User: The target is the glycine cleavage H-protein from Bombilactobacillus.

Target sequence: MANKMEEKYFWQEDLDDDHILLGLSHEGQKEVGTVSFIDFYDDIQDVQVGDPLVSVEGSKAVTELEAPINGKVIKANLDLADNPEKINSHDHQDNWIVELAK

Starting binder: EYLEVHLRIDKVSDGVYEVKAMVFRNVRVGDEYVPIPIGEVEVRVEKVGDSLNIHVEVEGYTINFSVPIDDNVKRVFVYVVIEDGEVFIDVRLQ

Predicted complex (target, then binder):
């Protein structure tokens, strides 16, 4: 069961058979507005659907983004916490959030 | 094109606040506006009675306003839009 209500907030890219990259989708950007502040939750290692990943504070909404699938967190884009404007980009190299192992 | 100023004001202790600010110039590209961050903003916040007095200087604009607060307010979000010399302010309390 890979799909939950949070799926509209994420784009997903397969890096290989076992790893995926998640980031803020265009629809997610429209829902939250222009993002100015981002906070990652501490100690995210293994996530299940619904587990909190990151809090995103935008002009339209403050939203807690939750894991849309189960996985092990391999890498997080912690640069977003210091440079939150990058999440407003449409370039996946800038606006990705986490890498998960399925 | 228009400017957006985003403020996050956190209460540290009685009368002491920490302010973070982001400023965007929204430029039209095709059918959409693209927010481009700009680096120059000056913000001052002071508690006076039951209000926060907020002073913002950005791109030659000076904006002063007050937000009613009480002891339970830990965080204030401020969103300022400046378009064609008109200023619009939205405030959310947490």
């Amino acid at each position: 069961m890979a799909n939950k209500m949070e799926e509209k907030y994420f784009w997903q890219e397969d890096l290989d058979d076992d790893h995926i990259l998640l980031g803020l989708s265009h629809e997610g950007q429209k829902e939250v507005g222009t993002v100015s502040f981002i906070d990652f939750y501490d100690d995210i290692q293994d996530v299940q659907v619904g587990d909190p990943l990151v809090s995103v504070e935008g002009s339209k909404a403050v939203t807690e983004l939750e894991a849309p699938i189960n996985g092990k967190v391999i890498k997080a884009n912690l640069d977003l916490a210091d440079n939150p404007e990058k999440i407003n980009s449409h370039d996946h190299q800038d606006n990705w959030i986490v890498e998960l192992a399925k | 094109e228009y400017l957006e100023v985003h403020l996050r004001i956190d209460k540290v202790s009685d009368g002491v606040y920490e302010v973070k600010a982001m400023v965007f110039r929204n430029v039209r590209v095709g059918d959409e506006y693209v927010p481009i961050p700009i680096g120059e903003v000056e913000v001052r916040v002071e508690k006076v009675g039951d209000s926060l007095n907020i002073h913002v200087e950005v791109e030659g604009y000076t904006i002063n306003f007050s937000v009613p607060i009480d002891d339970n307010v830990k965080r204030v979000f401020v969103y300022v839009v400046i378009e064609d010399g008109e200023v619009f302010i939205d405030v959310r309390l947490q």

All structures and outcomes here are computer predictions, with nothing measured in a lab.

What happens if the binder takes R to I at position 8 and R to Q at position 92?

Expert: Predicted binding is greatly reduced. Binder R8 lies against target F37 and forms a salt bridge with D39, while binder R92 hydrogen-bonds to the backbone of target S59. The variant has no reliable placement, and either substitution could be responsible.

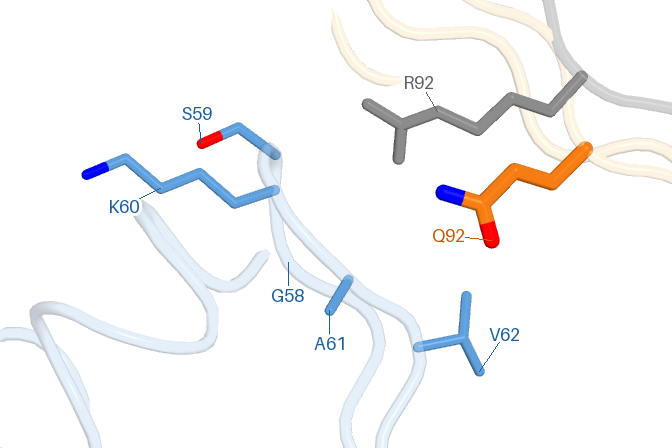
R to Q at position 92 near target G58 through V62, with the old side chain gray, the new one orange and target residues blue. Dashes in these pictures mark polar contacts in a single prediction; only those that persist from model to model count as bonds in the text.

User: And E to T at position 4?

Expert: Computed binding goes down sharply. Binder E4 only grazes target T34, and the variant's placement is uncertain, so the contacts don't explain it.

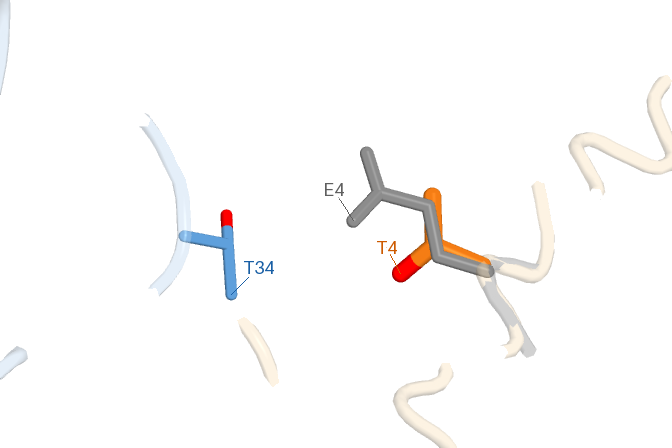
E to T at position 4, overlaid on the baseline pose beside target T34.

User: What about E to Q at position 32 with P to F at position 35?

Expert: Predicted affinity falls. In the binder's third strand, E32 skims target H26 and H90, and P35 rests on target T34. Without a dependable pose for the variant, the cause stays open.

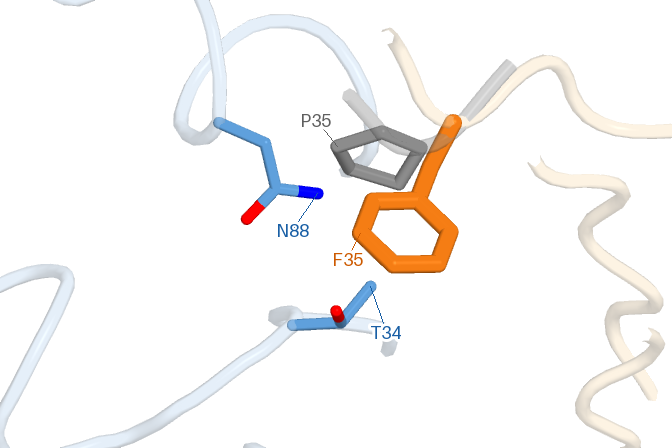
P to F at position 35, with target T34 and N88.

User: How does F to L at position 24 fare?

Expert: It brings a large predicted loss. F24, in the binder's second strand, covers target T34 and S36. Leucine yields no convincing pose, suggesting that this patch needs the broad, flat ring.

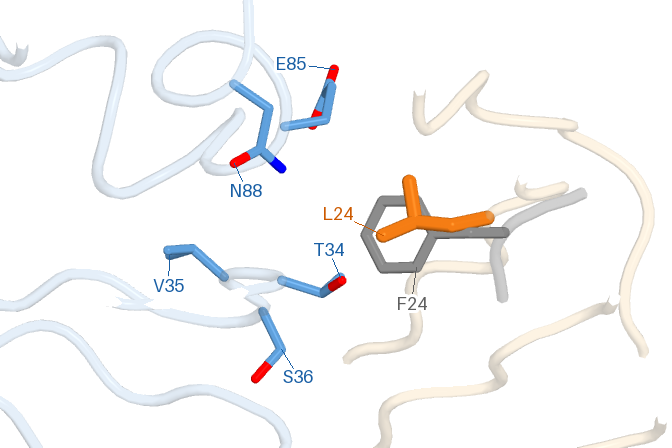
F to L at position 24 near target T34, S36 and E85.

User: And M to F at position 22?

Expert: The modelled interaction gets weaker. Binder M22 fits against target S36 and E85, whereas the variant cannot be placed reliably. A rigid ring may fit poorly where flexible methionine can adapt.

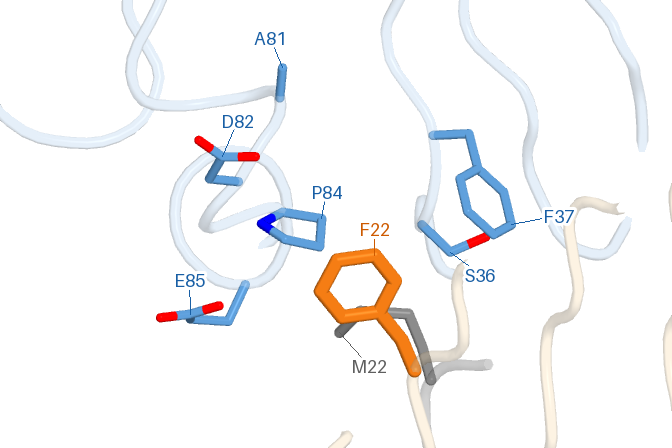
M to F at position 22 near target S36, F37 and E85.

User: What comes of L to I at position 7 with N to Q at position 26?

Expert: Predicted binding is improved, and this becomes the baseline. Binder residue 7 only brushes target F37 either way. Binder N26 has no lasting contact, but Q26 hydrogen-bonds to target T34, and binder P35 now meets target N88. Glutamine's extra reach plausibly helps, though this step doesn't isolate it.

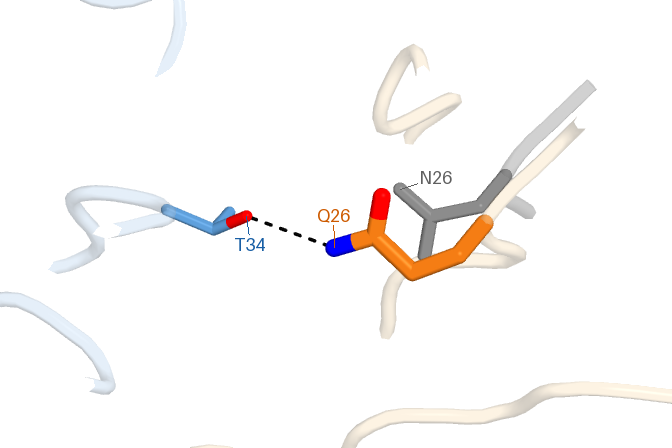
N to Q at position 26 beside target T34.

User: How about P to R at position 35 with Y to V at position 79?

Expert: Computed binding goes down, so the baseline stays. Binder P35 sits against target T34 and N88, while arginine hardly reaches T34. Binder Y79 lies along target E57, G58 and S59, hydrogen-bonding to E57 and the G58 backbone; valine keeps no steady contact. Binder M22 also loses target E85, and binder Q26 its bond to target T34.

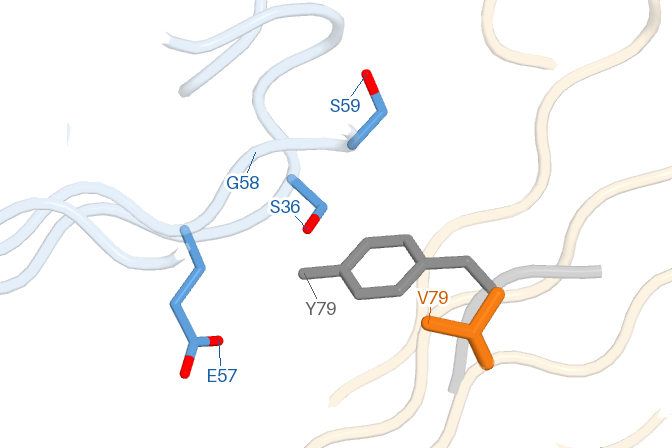
Y to V at position 79 near target E57, G58 and S59.

User: What about F to L at position 24 with Q to D at position 94?

Expert: Predicted affinity falls steeply, leaving no trustworthy pose. Binder F24 contacts target T34, S36 and E85, while binder Q94 just grazes target V62. The earlier result for leucine alone suggests it could account for this.

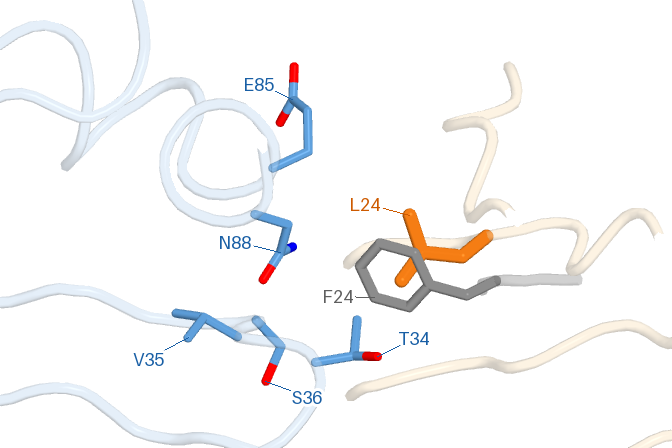
F to L at position 24, with target T34, S36 and E85.

User: And E to F at position 4 with R to N at position 92?

Expert: The modelled interaction gets much weaker. Binder E4 lightly touches target T34 and S59, and binder R92 hydrogen-bonds to the target backbone at G58 and S59. Asparagine may be too short for that, but the new pose is uncertain and neither substitution is isolated.

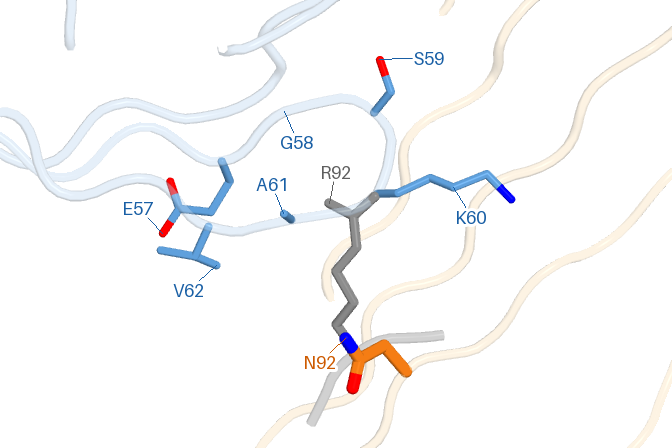
R to N at position 92 near target E57 through V62.

User: What does E to Y at position 32 do?

Expert: It gives a large predicted gain and joins the baseline. Where glutamate only skims target H26 and H90, tyrosine settles against H90, probably because its ring offers histidine a broader surface. Binder E4 also gains a hydrogen bond to target T34, and binder F77 and R92 meet target G58 and A61, respectively.

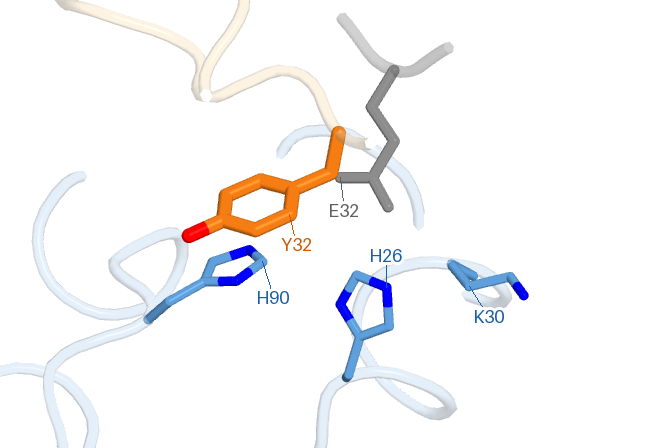
E to Y at position 32, with target H26, K30 and H90.

User: How about K to Y at position 20 with Y to L at position 79?

Expert: Computed binding goes up, and both are carried forward. Binder residue 20 still contacts target F37, and residue 79 target S59. Binder R92 adds target V62, while the contacts just gained by E4 and F77 disappear. Aromatic pairing with F37 may help, but neither substitution can take sole credit.

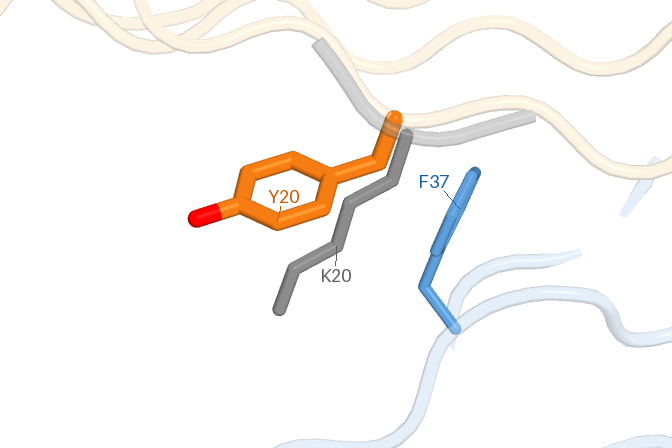
K to Y at position 20 beside target F37.

User: And H to F at position 6 with R to E at position 92?

Expert: Predicted binding is sharply reduced, with no reliable placement. Binder H6 nestles against target T34, S36 and S59 and hydrogen-bonds to S36; binder R92 forms a salt bridge with target E57. Phenylalanine cannot make that hydrogen bond and glutamate reverses the charge, so both could contribute.

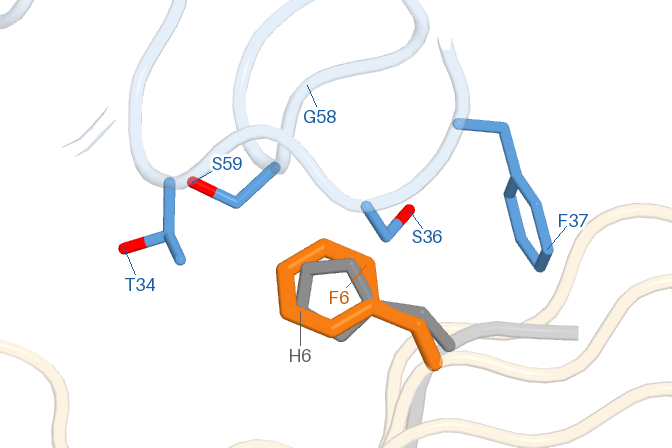
H to F at position 6 near target T34, S36 and S59.

User: What happens with R to Y at position 75?

Expert: Predicted affinity falls a long way. The binder trades a salt bridge with target D39 for packing and a hydrogen bond with target E57. Binder E4 regains its bond to target T34, but binder R8, Y20 and Q26 lose their links to target D39, F37 and T34, respectively. R75 may therefore help anchor the wider interface.

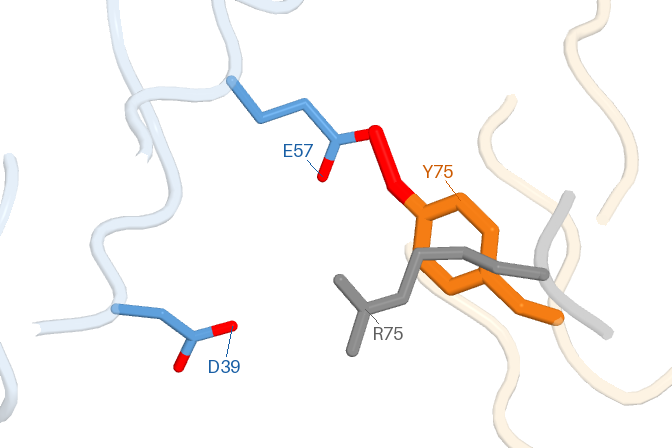
R to Y at position 75, with target D39 and E57.

User: What about M to F at position 22 with F to M at position 24?

Expert: The swap is a large predicted loss. Binder M22 contacts target S36 and E85, and binder F24 target T34 and S36. The variant has no dependable pose, which suggests that shape matters at these sites beyond hydrophobicity.

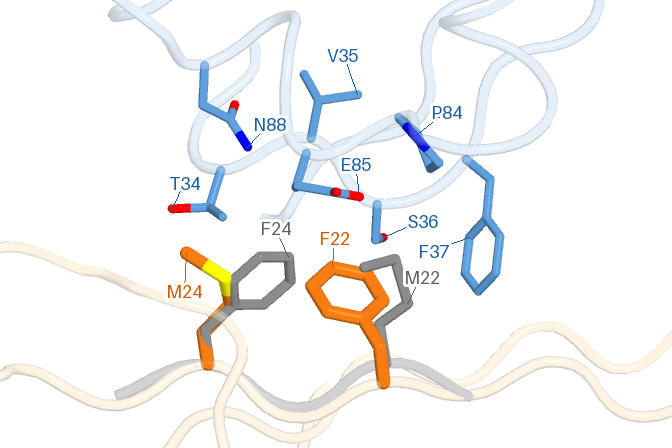
M to F at position 22 and F to M at position 24, overlaid on the baseline pose near target T34, S36 and E85.

User: And R to E at position 92 alone?

Expert: Computed binding goes down steeply. Binder R92 pairs with target E57, bonds to the G58 backbone and lies against A61 and V62. Glutamate merely brushes V62 and is probably repelled by E57. Binder R8 and Q94 also lose their bonds to target E57.

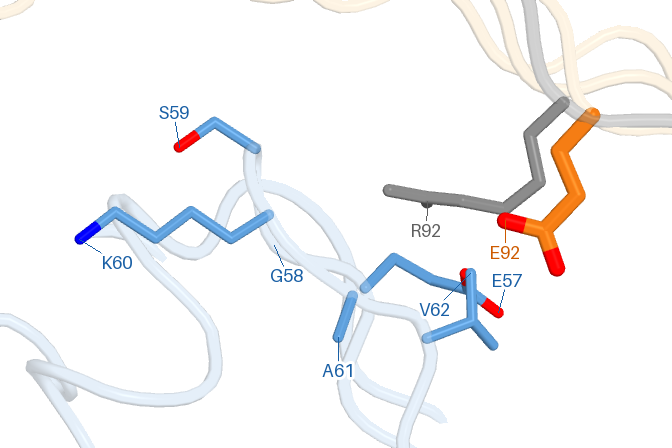
R to E at position 92 near target E57 through V62.

User: How does H to Y at position 6 fare?

Expert: The modelled interaction gets far weaker, and the variant cannot be placed with confidence. Tyrosine may be too bulky to sit among target T34, S36 and S59 and keep histidine's hydrogen bond to S36.

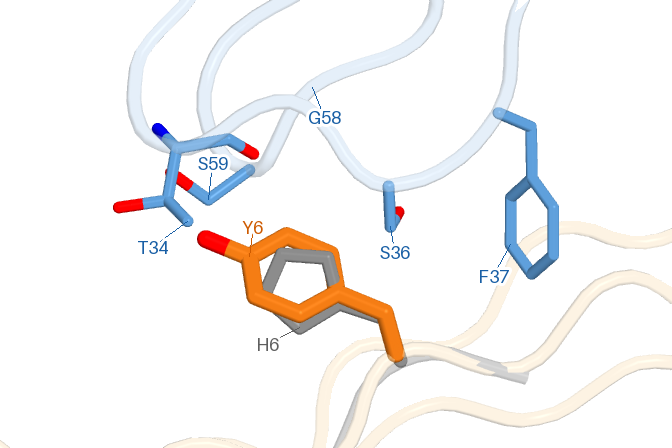
H to Y at position 6, overlaid on the baseline pose near target T34, S36 and S59.

User: Which design comes out best, and what does this target want?

Expert: The best design is: EYLEVHIRIDKVSDGVYEVYAMVFRQVRVGDYYVPIPIGEVEVRVEKVGDSLNIHVEVEGYTINFSVPIDDNVKRVFVLVVIEDGEVFIDVRLQ

It carries I7, Y20, Q26, Y32 and L79, and its predicted binding is greatly improved over the start, with a confidently modelled interface.

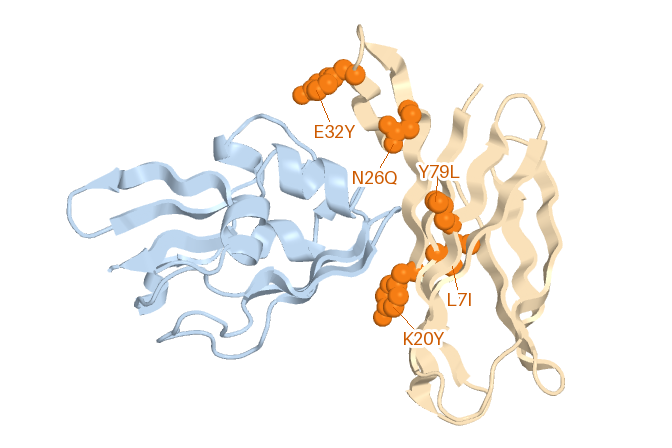
The final complex, with the target pale blue, the binder pale orange and the substituted side chains as orange spheres.

The predictions favor binder arginines at 8, 75 and 92 facing the acidic target residues D39 and E57. Around target T34 and S36, they favor a compact hydrogen-bonding histidine at 6, flexible methionine at 22 and a phenylalanine ring at 24. Tyrosine at 32, against target H26 and H90, is the clearest single gain. Glutamine at 26 reaching target T34, tyrosine at 20 on target F37 and leucine at 79 on target S59 are supported only as parts of paired substitutions.

They disfavor a negative charge at 92, tyrosine in place of arginine at 75, larger aromatic side chains at 6 or 22, and removing the ring at 24. Even a light contact deserves care, as threonine at 4 shows.